# Designing a minibinder against a DUF664 domain-containing protein

The target is a DUF664 domain-containing protein from Phnomibacter.

Target sequence: MPQPLTGDYAPFYQTYVSYCAAHETDALDTLCGSLAEMEQWLRQIPETQKDYAYAPGKWTVAQLLQHMADTERVFAYRALAIARGEQQPLPGFDENAWANEAPATHRSIAGLAEELLQLRQLTITLFQSISPAQMSNKGVASGQPITVNALAFIMVGHVRHHQRIYSERYC

Starting binder sequence: SFEEKISEIVRELLKNRSEENIEKKKEEIKKVLSEDKGYDESKIEIQVVQLEDGLQVFGQNDGRPVFKAEIDNSGNVKVKEPDQL

A model of the two together, with the target as the first chain:
């Protein structure tokens, strides 16, 4: 199913959709292609950066990776629920509050990278099971409309967004 | 601070949600982004989304995010830069 139209997601998500290239014209193919891209990037992140933040009050690299994993879980749940016909508004989440609750775990970069890669593999499995009709299902998250199809491109774009932040600020 | 300046503007938006005031506050935000972060005002786009329980204010520069602010009806503000989204 092709890239979403502006009515298929809240305006806030336009940035994530924009990180998908014009040639990425199918949701499932785009998710599948992103897995190799993610693996190449995440395996290059050194363990010595685990607790590095580029400025006071900014996330460490470990917090950044945990945020990406947490967000993948939330967006995958939204895709699942909306594909299943859920009409109830789905809640948002507080990214900073969740990142702050995570710091006590002191997780390794390798462990966080593996978690995120496993989550993307499960996301691909979920989207493989969703019918073409269900891909067009529209639900409500954070008070705004969103389609199952839009969530696929948003998930790819969200990882690319943070890959760019990592390259520009943490390197 | 950038966060304090954005928070003040967003609190004023909560008090007056008229289209005229929204456009005025968008211009004030662009000025803060130019002065504090060095963005080109002509490439900044600001979106204000009115919610049942508050406002969201989202900024982009040349298609890339530069901040997101959320305020509830009690006036509690959260300002996040791109690395926190």
């Amino acid at each position: 199913m092709p890239q979403p139209l502006t009515g298929d997601y809240a305006p806030f998500y336009q940035t994530y959709v924009s990180y998908c290239a014009a040639h990425e014209t199918d949701a499932l193919d785009t998710l599948c292609g992103s897995l190799a891209e993610m693996e190449q990037w995440l395996r290059q992140i050194p363990e010595t950066q685990k607790d590095y933040a580029y400025a006071p009050g900014k996330w460490t690299v470990a917090q950044l990776l945990q945020h990406m994993a947490d967000t993948e879980r939330v967006f995958a749940y939204r895709a699942l629920a909306i594909a299943r016909g859920e009409q109830q508004p789905l809640p948002g989440f507080d990214e900073n509050a969740w990142a702050n609750e995570a710091p006590a775990t002191h997780r390794s970069i390798a462990g966080l990278a593996e978690e995120l890669l496993q989550l993307r593999q499960l996301t691909i499995t979920l989207f493989q099971s969703i019918s073409p009709a269900q891909m067009s299902n529209k639900g409500v998250a954070s008070g705004q409309p969103i389609t199952v199809n839009a969530l696929a491109f948003i998930m790819v774009g969200h990882v690319r967004h943070h890959q760019r932040i990592y390259s520009e600020r943490y390197c | 601070s950038f966060e304090e300046k954005i928070s003040e503007i967003v609190r004023e938006l909560l008090k007056n949600r008229s289209e005229e005031n929204i456009e005025k506050k968008k211009e004030e935000i662009k000025k803060v982004l130019s002065e504090d972060k060095g963005y080109d005002e002509s490439k900044i786009e600001i979106q204000v989304v009115q919610l049942e329980d508050g406002l969201q204010v989202f900024g982009q520069n040349d298609g890339r995010p530069v901040f997101k602010a959320e305020i509830d009806n009690s006036g509690n503000v959260k300002v996040k830069e791109p690395d926190q989204l």

All structures and binding effects described here are computed, and none has been measured.

## The C-terminal tail and its neighboring strands

The first candidate combines the binder substitutions K68R, D83Q, Q84H and L85S, and ranks lower than the starting design. Originally, K68 and L85 rest on target F12, Q84 lies against target N96, and D83 forms a salt bridge with target K58. The candidate cannot be placed reliably on the target, and no single substitution can be blamed. The starting design remains the parent sequence, which changes only when a candidate outranks it.

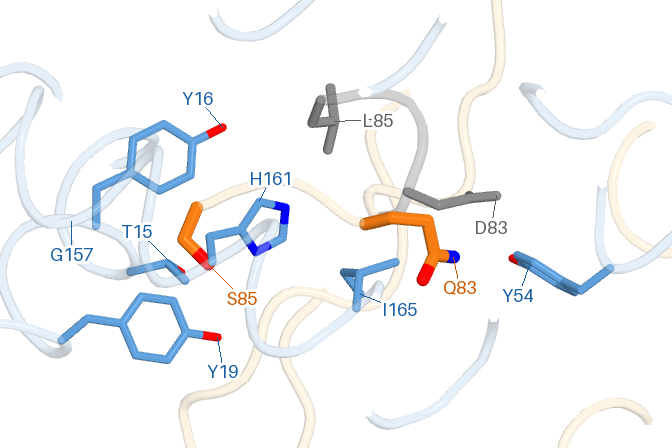
L85S and D83Q overlaid on the parent pose near target Y16, Y54, H161 and I165, with old side chains gray, new ones orange and target residues blue. These views use one predicted model apiece and draw its polar contacts as dashes; the discussion ignores those that don't recur across predictions.

D83I alone is predicted to diminish binding. Besides pairing with target K58, the aspartate hydrogen-bonds to target Y54 and touches I165. Isoleucine can make neither polar interaction, which may be why no dependable pose emerges.

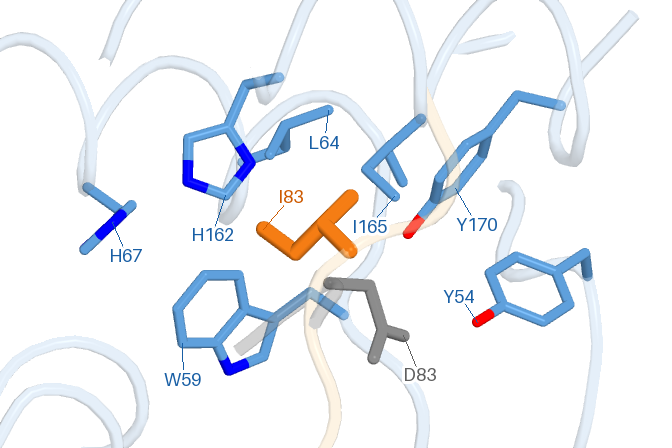
D83I overlaid on the parent pose among target Y54, W59, H162 and I165.

K80R with Q84D is disfavored by the calculation. K80, on the binder's fourth strand, forms salt bridges with target D94 and E95. Arginine keeps the charge but is bulkier, while aspartate shortens position 84 and adds a negative charge. The pose is too uncertain to show which matters.

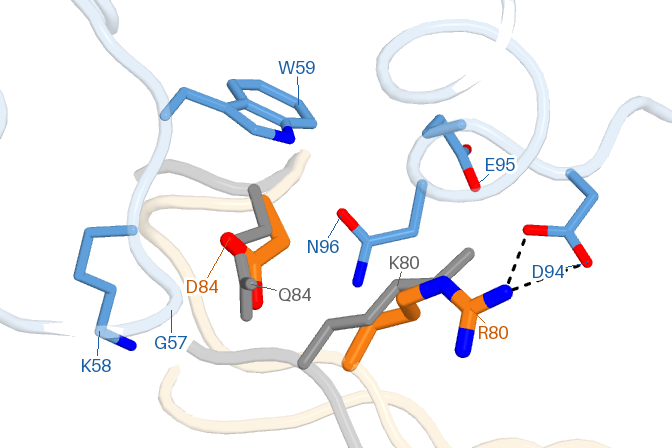
K80R and Q84D beside target K58, W59, D94, E95 and N96.

P82A ranks higher and is carried into the parent sequence. Alanine keeps the backbone hydrogen bond to target H161. Nearby, binder Q84 now lies against target K58 and hydrogen-bonds to N96 and the W59 backbone, although binder L85 loses its bond to target Y16. Removing the proline ring plausibly frees the tail to settle differently.

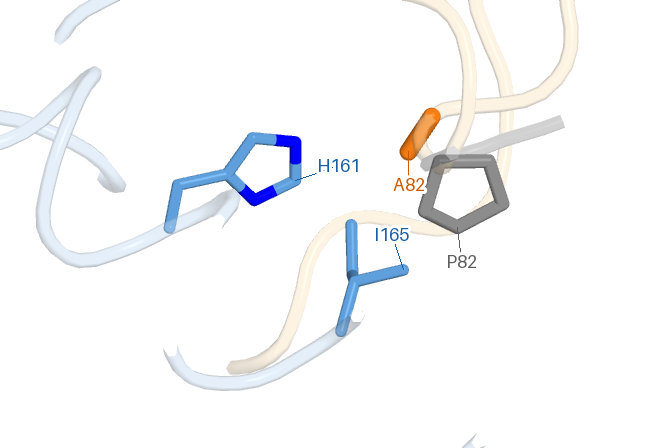
P82A next to target H161 and I165.

## The face of the sheet

With R64Y, the modelled interaction gets weaker. R64, on the third strand, sits against the like-charged target R164 but also forms a salt bridge with target E168. Tyrosine removes both the repulsion and the attraction, and the resulting pose is unreliable.

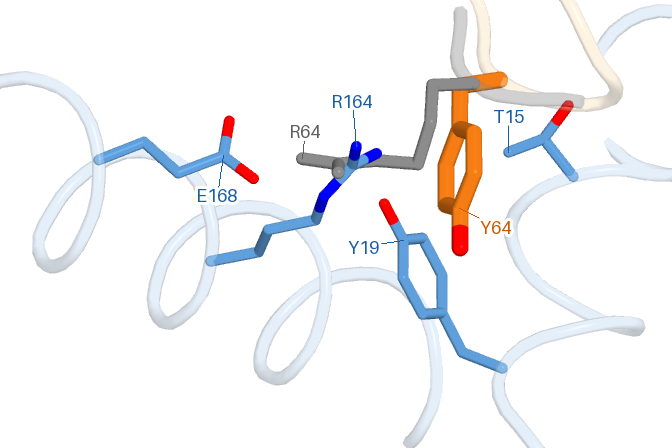
R64Y near target T15, Y19, R164 and E168.

Q47Y, Q56S, F58M and Q84N together rank far lower. In the parent sequence, Q47 and Q56 only graze the target, whereas F58 covers target P11 and F12, and Q84 lies against target K58 and W59. Two well-engaged positions thus change at once, and no convincing complex is found.

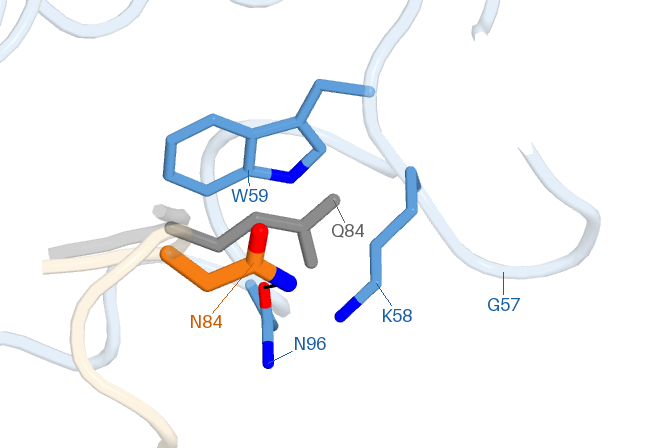
Q84N, from the combined candidate, beside target G57, K58, W59 and N96.

## The tail and the contacts around target F12

D83N is predicted to be strongly deleterious, and it leaves the binder's placement uncertain. Asparagine has nearly the shape of aspartate and can still hydrogen-bond, but cannot form a salt bridge with target K58. Together with D83I, this suggests that the negative charge matters.

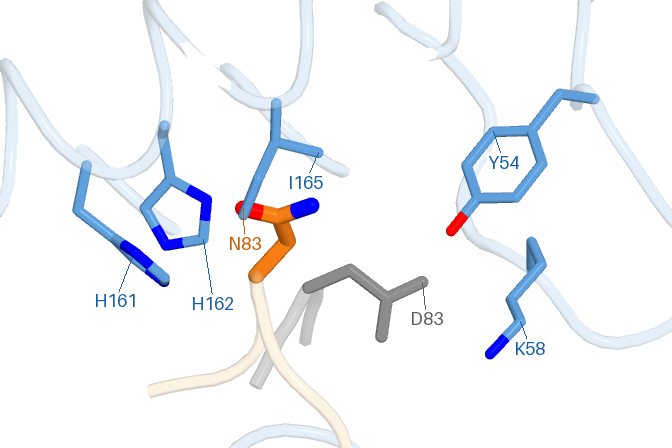
D83N overlaid on the parent pose near target Y54, K58 and I165.

Q84N by itself also ranks far lower, with no trustworthy pose. The amide is retained on a chain one carbon shorter, so it probably cannot reach target W59 and N96 as glutamine does. This substitution could have been enough to cause the earlier combination's drop.

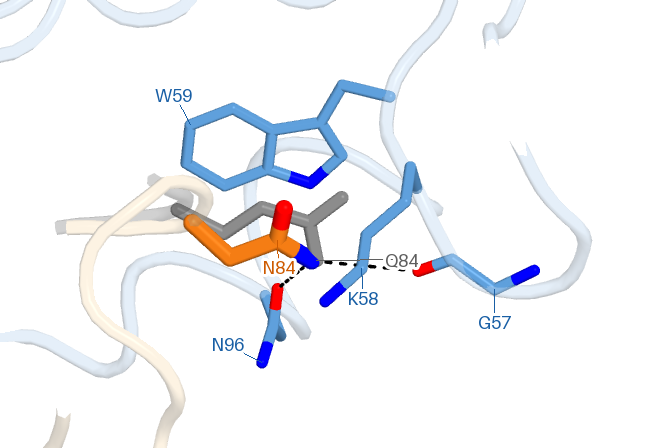
Q84N alone beside target G57, K58, W59 and N96.

The calculation disfavors L85V. The terminal leucine leans on target F12 while its backbone hydrogen-bonds to target H67 and H158. The pose becomes doubtful, but shorter, beta-branched valine may struggle to reach F12 with the backbone held there.

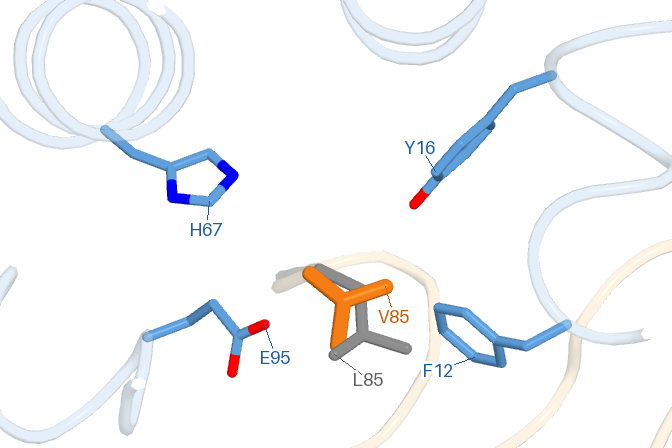
L85V among target F12, Y16, H67 and E95.

K68E makes the modelled interaction much weaker, and no clear binding arrangement survives. K68, on the third strand, lies against target F12. Lysine's long hydrocarbon stem and positive tip suit an aromatic ring, and the shorter, negative glutamate likely suits it poorly.

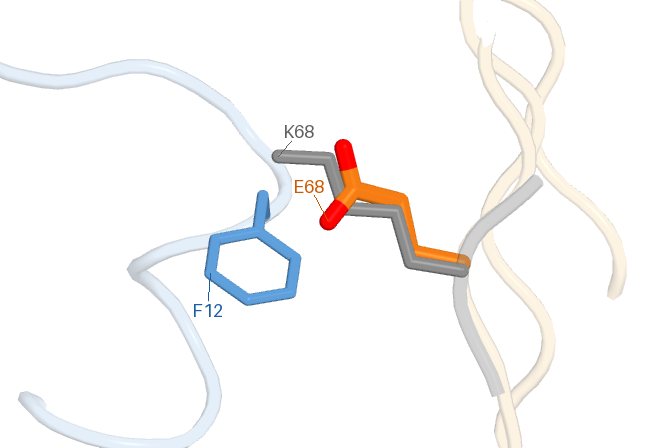
K68E next to target F12.

## The sheet along target P11, T15 and Q144

P65A is predicted to boost binding and joins the parent sequence. Proline in this strand rests on target T15. Alanine keeps that contact, adds one with target F12 and forms a backbone hydrogen bond to T15, plausibly through the NH that proline lacks. Binder Q60 loses its bond to T15, but binder Q47, L51 and Q56 engage target P11, G143 and S142, respectively.

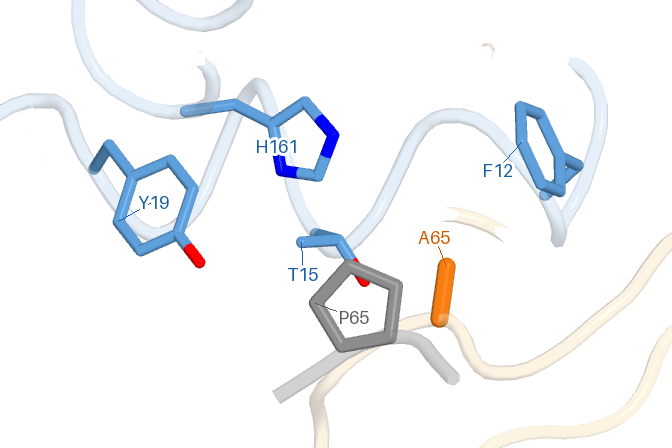
P65A near target F12, T15, Y19 and H161.

F58W with R64L is strongly disfavored. Tryptophan spreads beyond target F12 to A10, P11 and Q144, while leucine touches target T15 instead of R164 and E168. Binder G63 loses its backbone bond to T15, and binder Q84 its bond to target W59. Wider coverage may come at the cost of fit elsewhere, though the two substitutions cannot be separated.

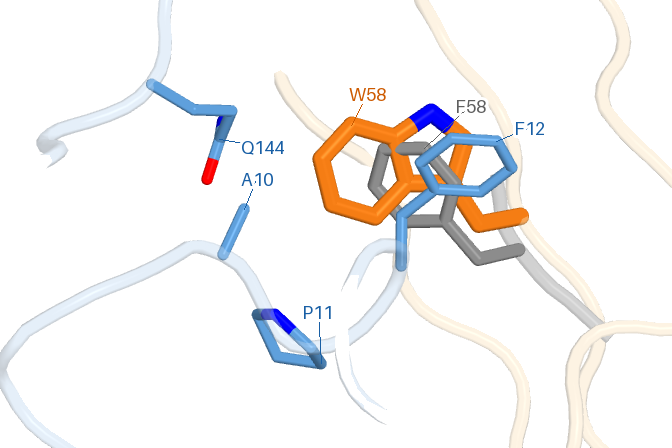
F58W against target A10, P11, F12 and Q144.

R64Y, now on the parent sequence containing A65, again ranks lower. The ring lies against target Y19 and R164, and the residue hydrogen-bonds to R164. However, the salt bridge to target E168 disappears, as do the contacts of binder L51, Q56 and G63 with target G143, S142 and T15. These losses may outweigh the gains.

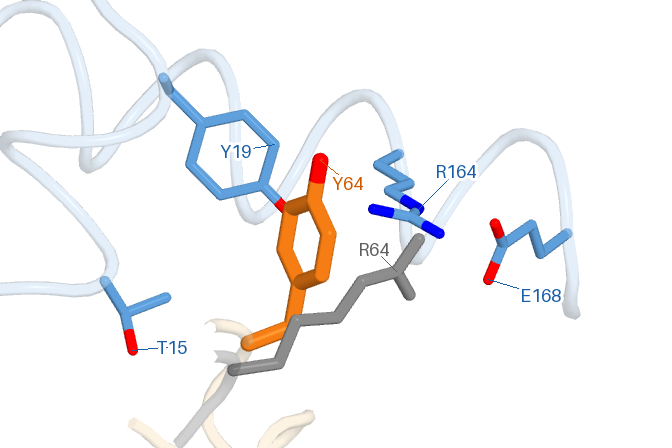
R64Y in the A65 background, with target T15, Y19, R164 and E168.

E3K with Q56E ranks far higher, and both are carried forward. Position 3, in the first helix, has no stable target contact before or after. On the second strand, E56 hydrogen-bonds to target Q144, where glutamine bonded to the S142 backbone. Binder L51 also shifts onto Q144, V49 meets target P11, and Q47 bonds to target Q14, while K80 loses its salt bridge with target D94. The contacts point toward Q56E, but neither substitution is tested alone.

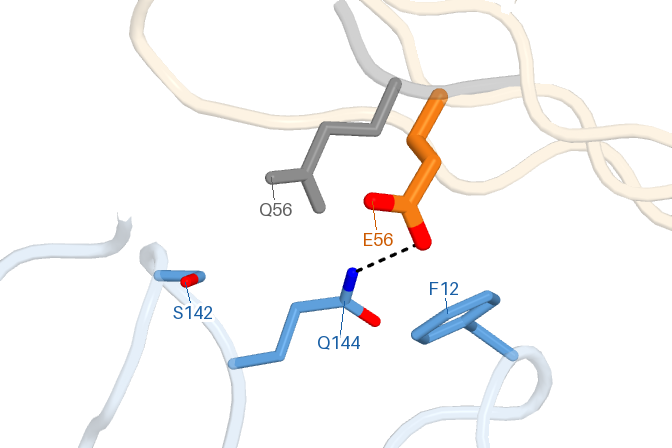
Q56E near target F12, S142 and Q144.

## The tail and fourth strand near target E95 and N96

Q84E is predicted to be neutral and is not retained. Glutamate still lies against target W59 and hydrogen-bonds to N96, but gives up the K58 contact and the bond to the W59 backbone. Given the drop with asparagine, length seems to matter more here than charge.

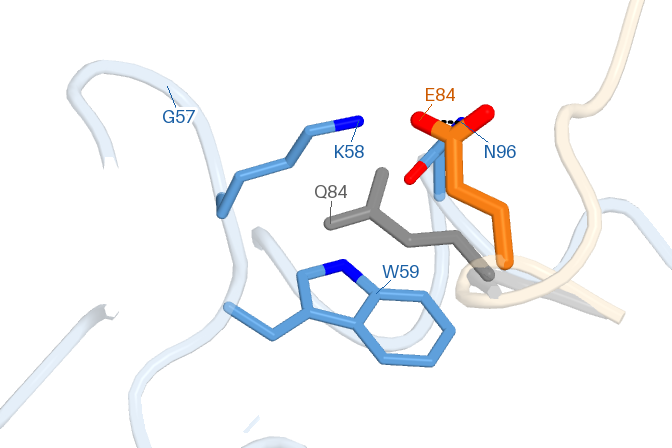
Q84E beside target G57, K58, W59 and N96.

The combination of K24A, R64Y, K80N and Q84E is favored by the calculation and becomes the parent sequence. Position 24 stays away from the interface. Y64 lies against target Y19 and R164, and E84 against target W59 and N96. N80 replaces a salt bridge to target E95 with a hydrogen bond, while binder K78 now pairs with E95 and bonds to the target F93 backbone. Since R64Y alone ranks lower and Q84E alone makes little difference, the gain cannot be assigned to one substitution and may depend on their context.

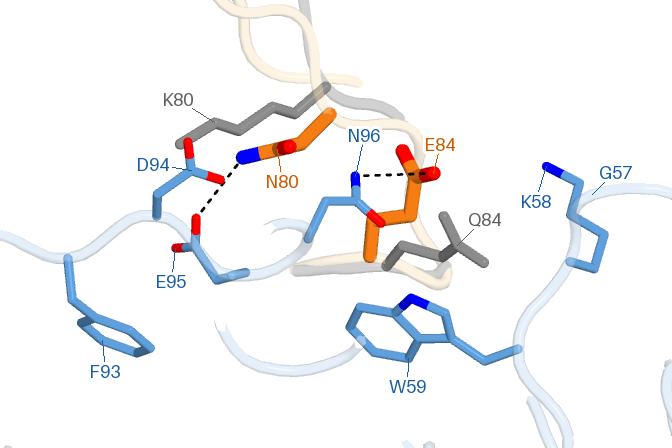
Q84E and K80N near target W59, F93, D94, E95 and N96.

L51A, Y64M, N80Q and A82M together are predicted to diminish binding sharply. A51 no longer reaches target Q144, M64 trades target R164 for T15, and Q80 keeps the bond to target E95. M82 adds contacts with target F12, Y16 and H161, yet binder V49, E56 and G63 lose their holds on target P11, Q144 and T15. Trimming position 51 or enlarging position 82 could have shifted the sheet, but the cause is not isolated.

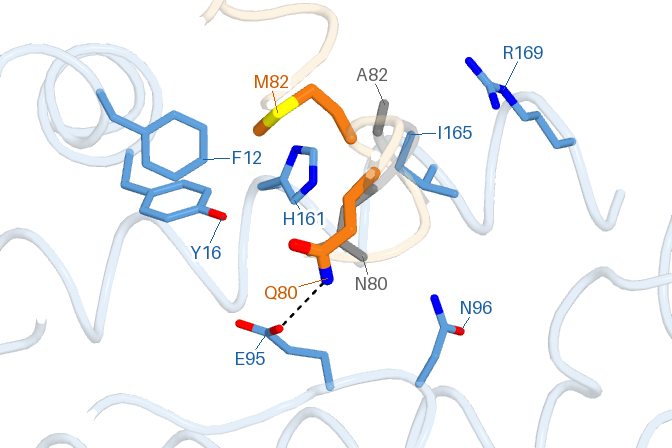
A82M and N80Q among target F12, Y16, E95, H161 and I165.

## The interface as a whole

The best design carries E3K, K24A, Q56E, R64Y, P65A, K80N, P82A and Q84E. It ranks far higher than the starting design, and its interface is predicted with confidence.

Final binder sequence: SFKEKISEIVRELLKNRSEENIEAKKEEIKKVLSEDKGYDESKIEIQVVQLEDGLEVFGQNDGYAVFKAEIDNSGNVKVNEADEL

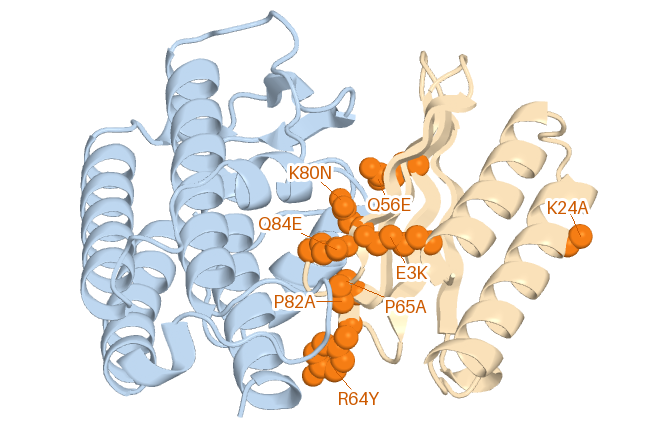
The final complex, with the target pale blue, the binder pale orange and side chains that differ from the start as orange spheres.

In the binder's tail, the predictions favor a negative D83 facing target K58 and Y54, and glutamine or glutamate at 84, long enough to reach target W59 and N96. They also favor leucine at 85, resting on target F12 with its backbone bonded to Y16, H67 and H158. Alanine is preferred to proline at both 65 and 82, where the backbone bonds to target T15 and H161.

Across the sheet, the highest-ranked arrangement covers target P11 and F12 with binder V49, F58 and K68, and holds target Q144 with L51 and E56. Binder K78 and N80 supply polar partners for target E95. Tyrosine at 64 fits against target Y19 and R164, but is favored only as part of a combination.

The predictions argue against removing the charge at 83, shortening 84 or 85, and making 68 acidic. Larger residues at 58 and 82 appear only in combinations that rank far lower, so their extra contacts deserve caution, especially when the bond from binder G63 to target T15 is lost.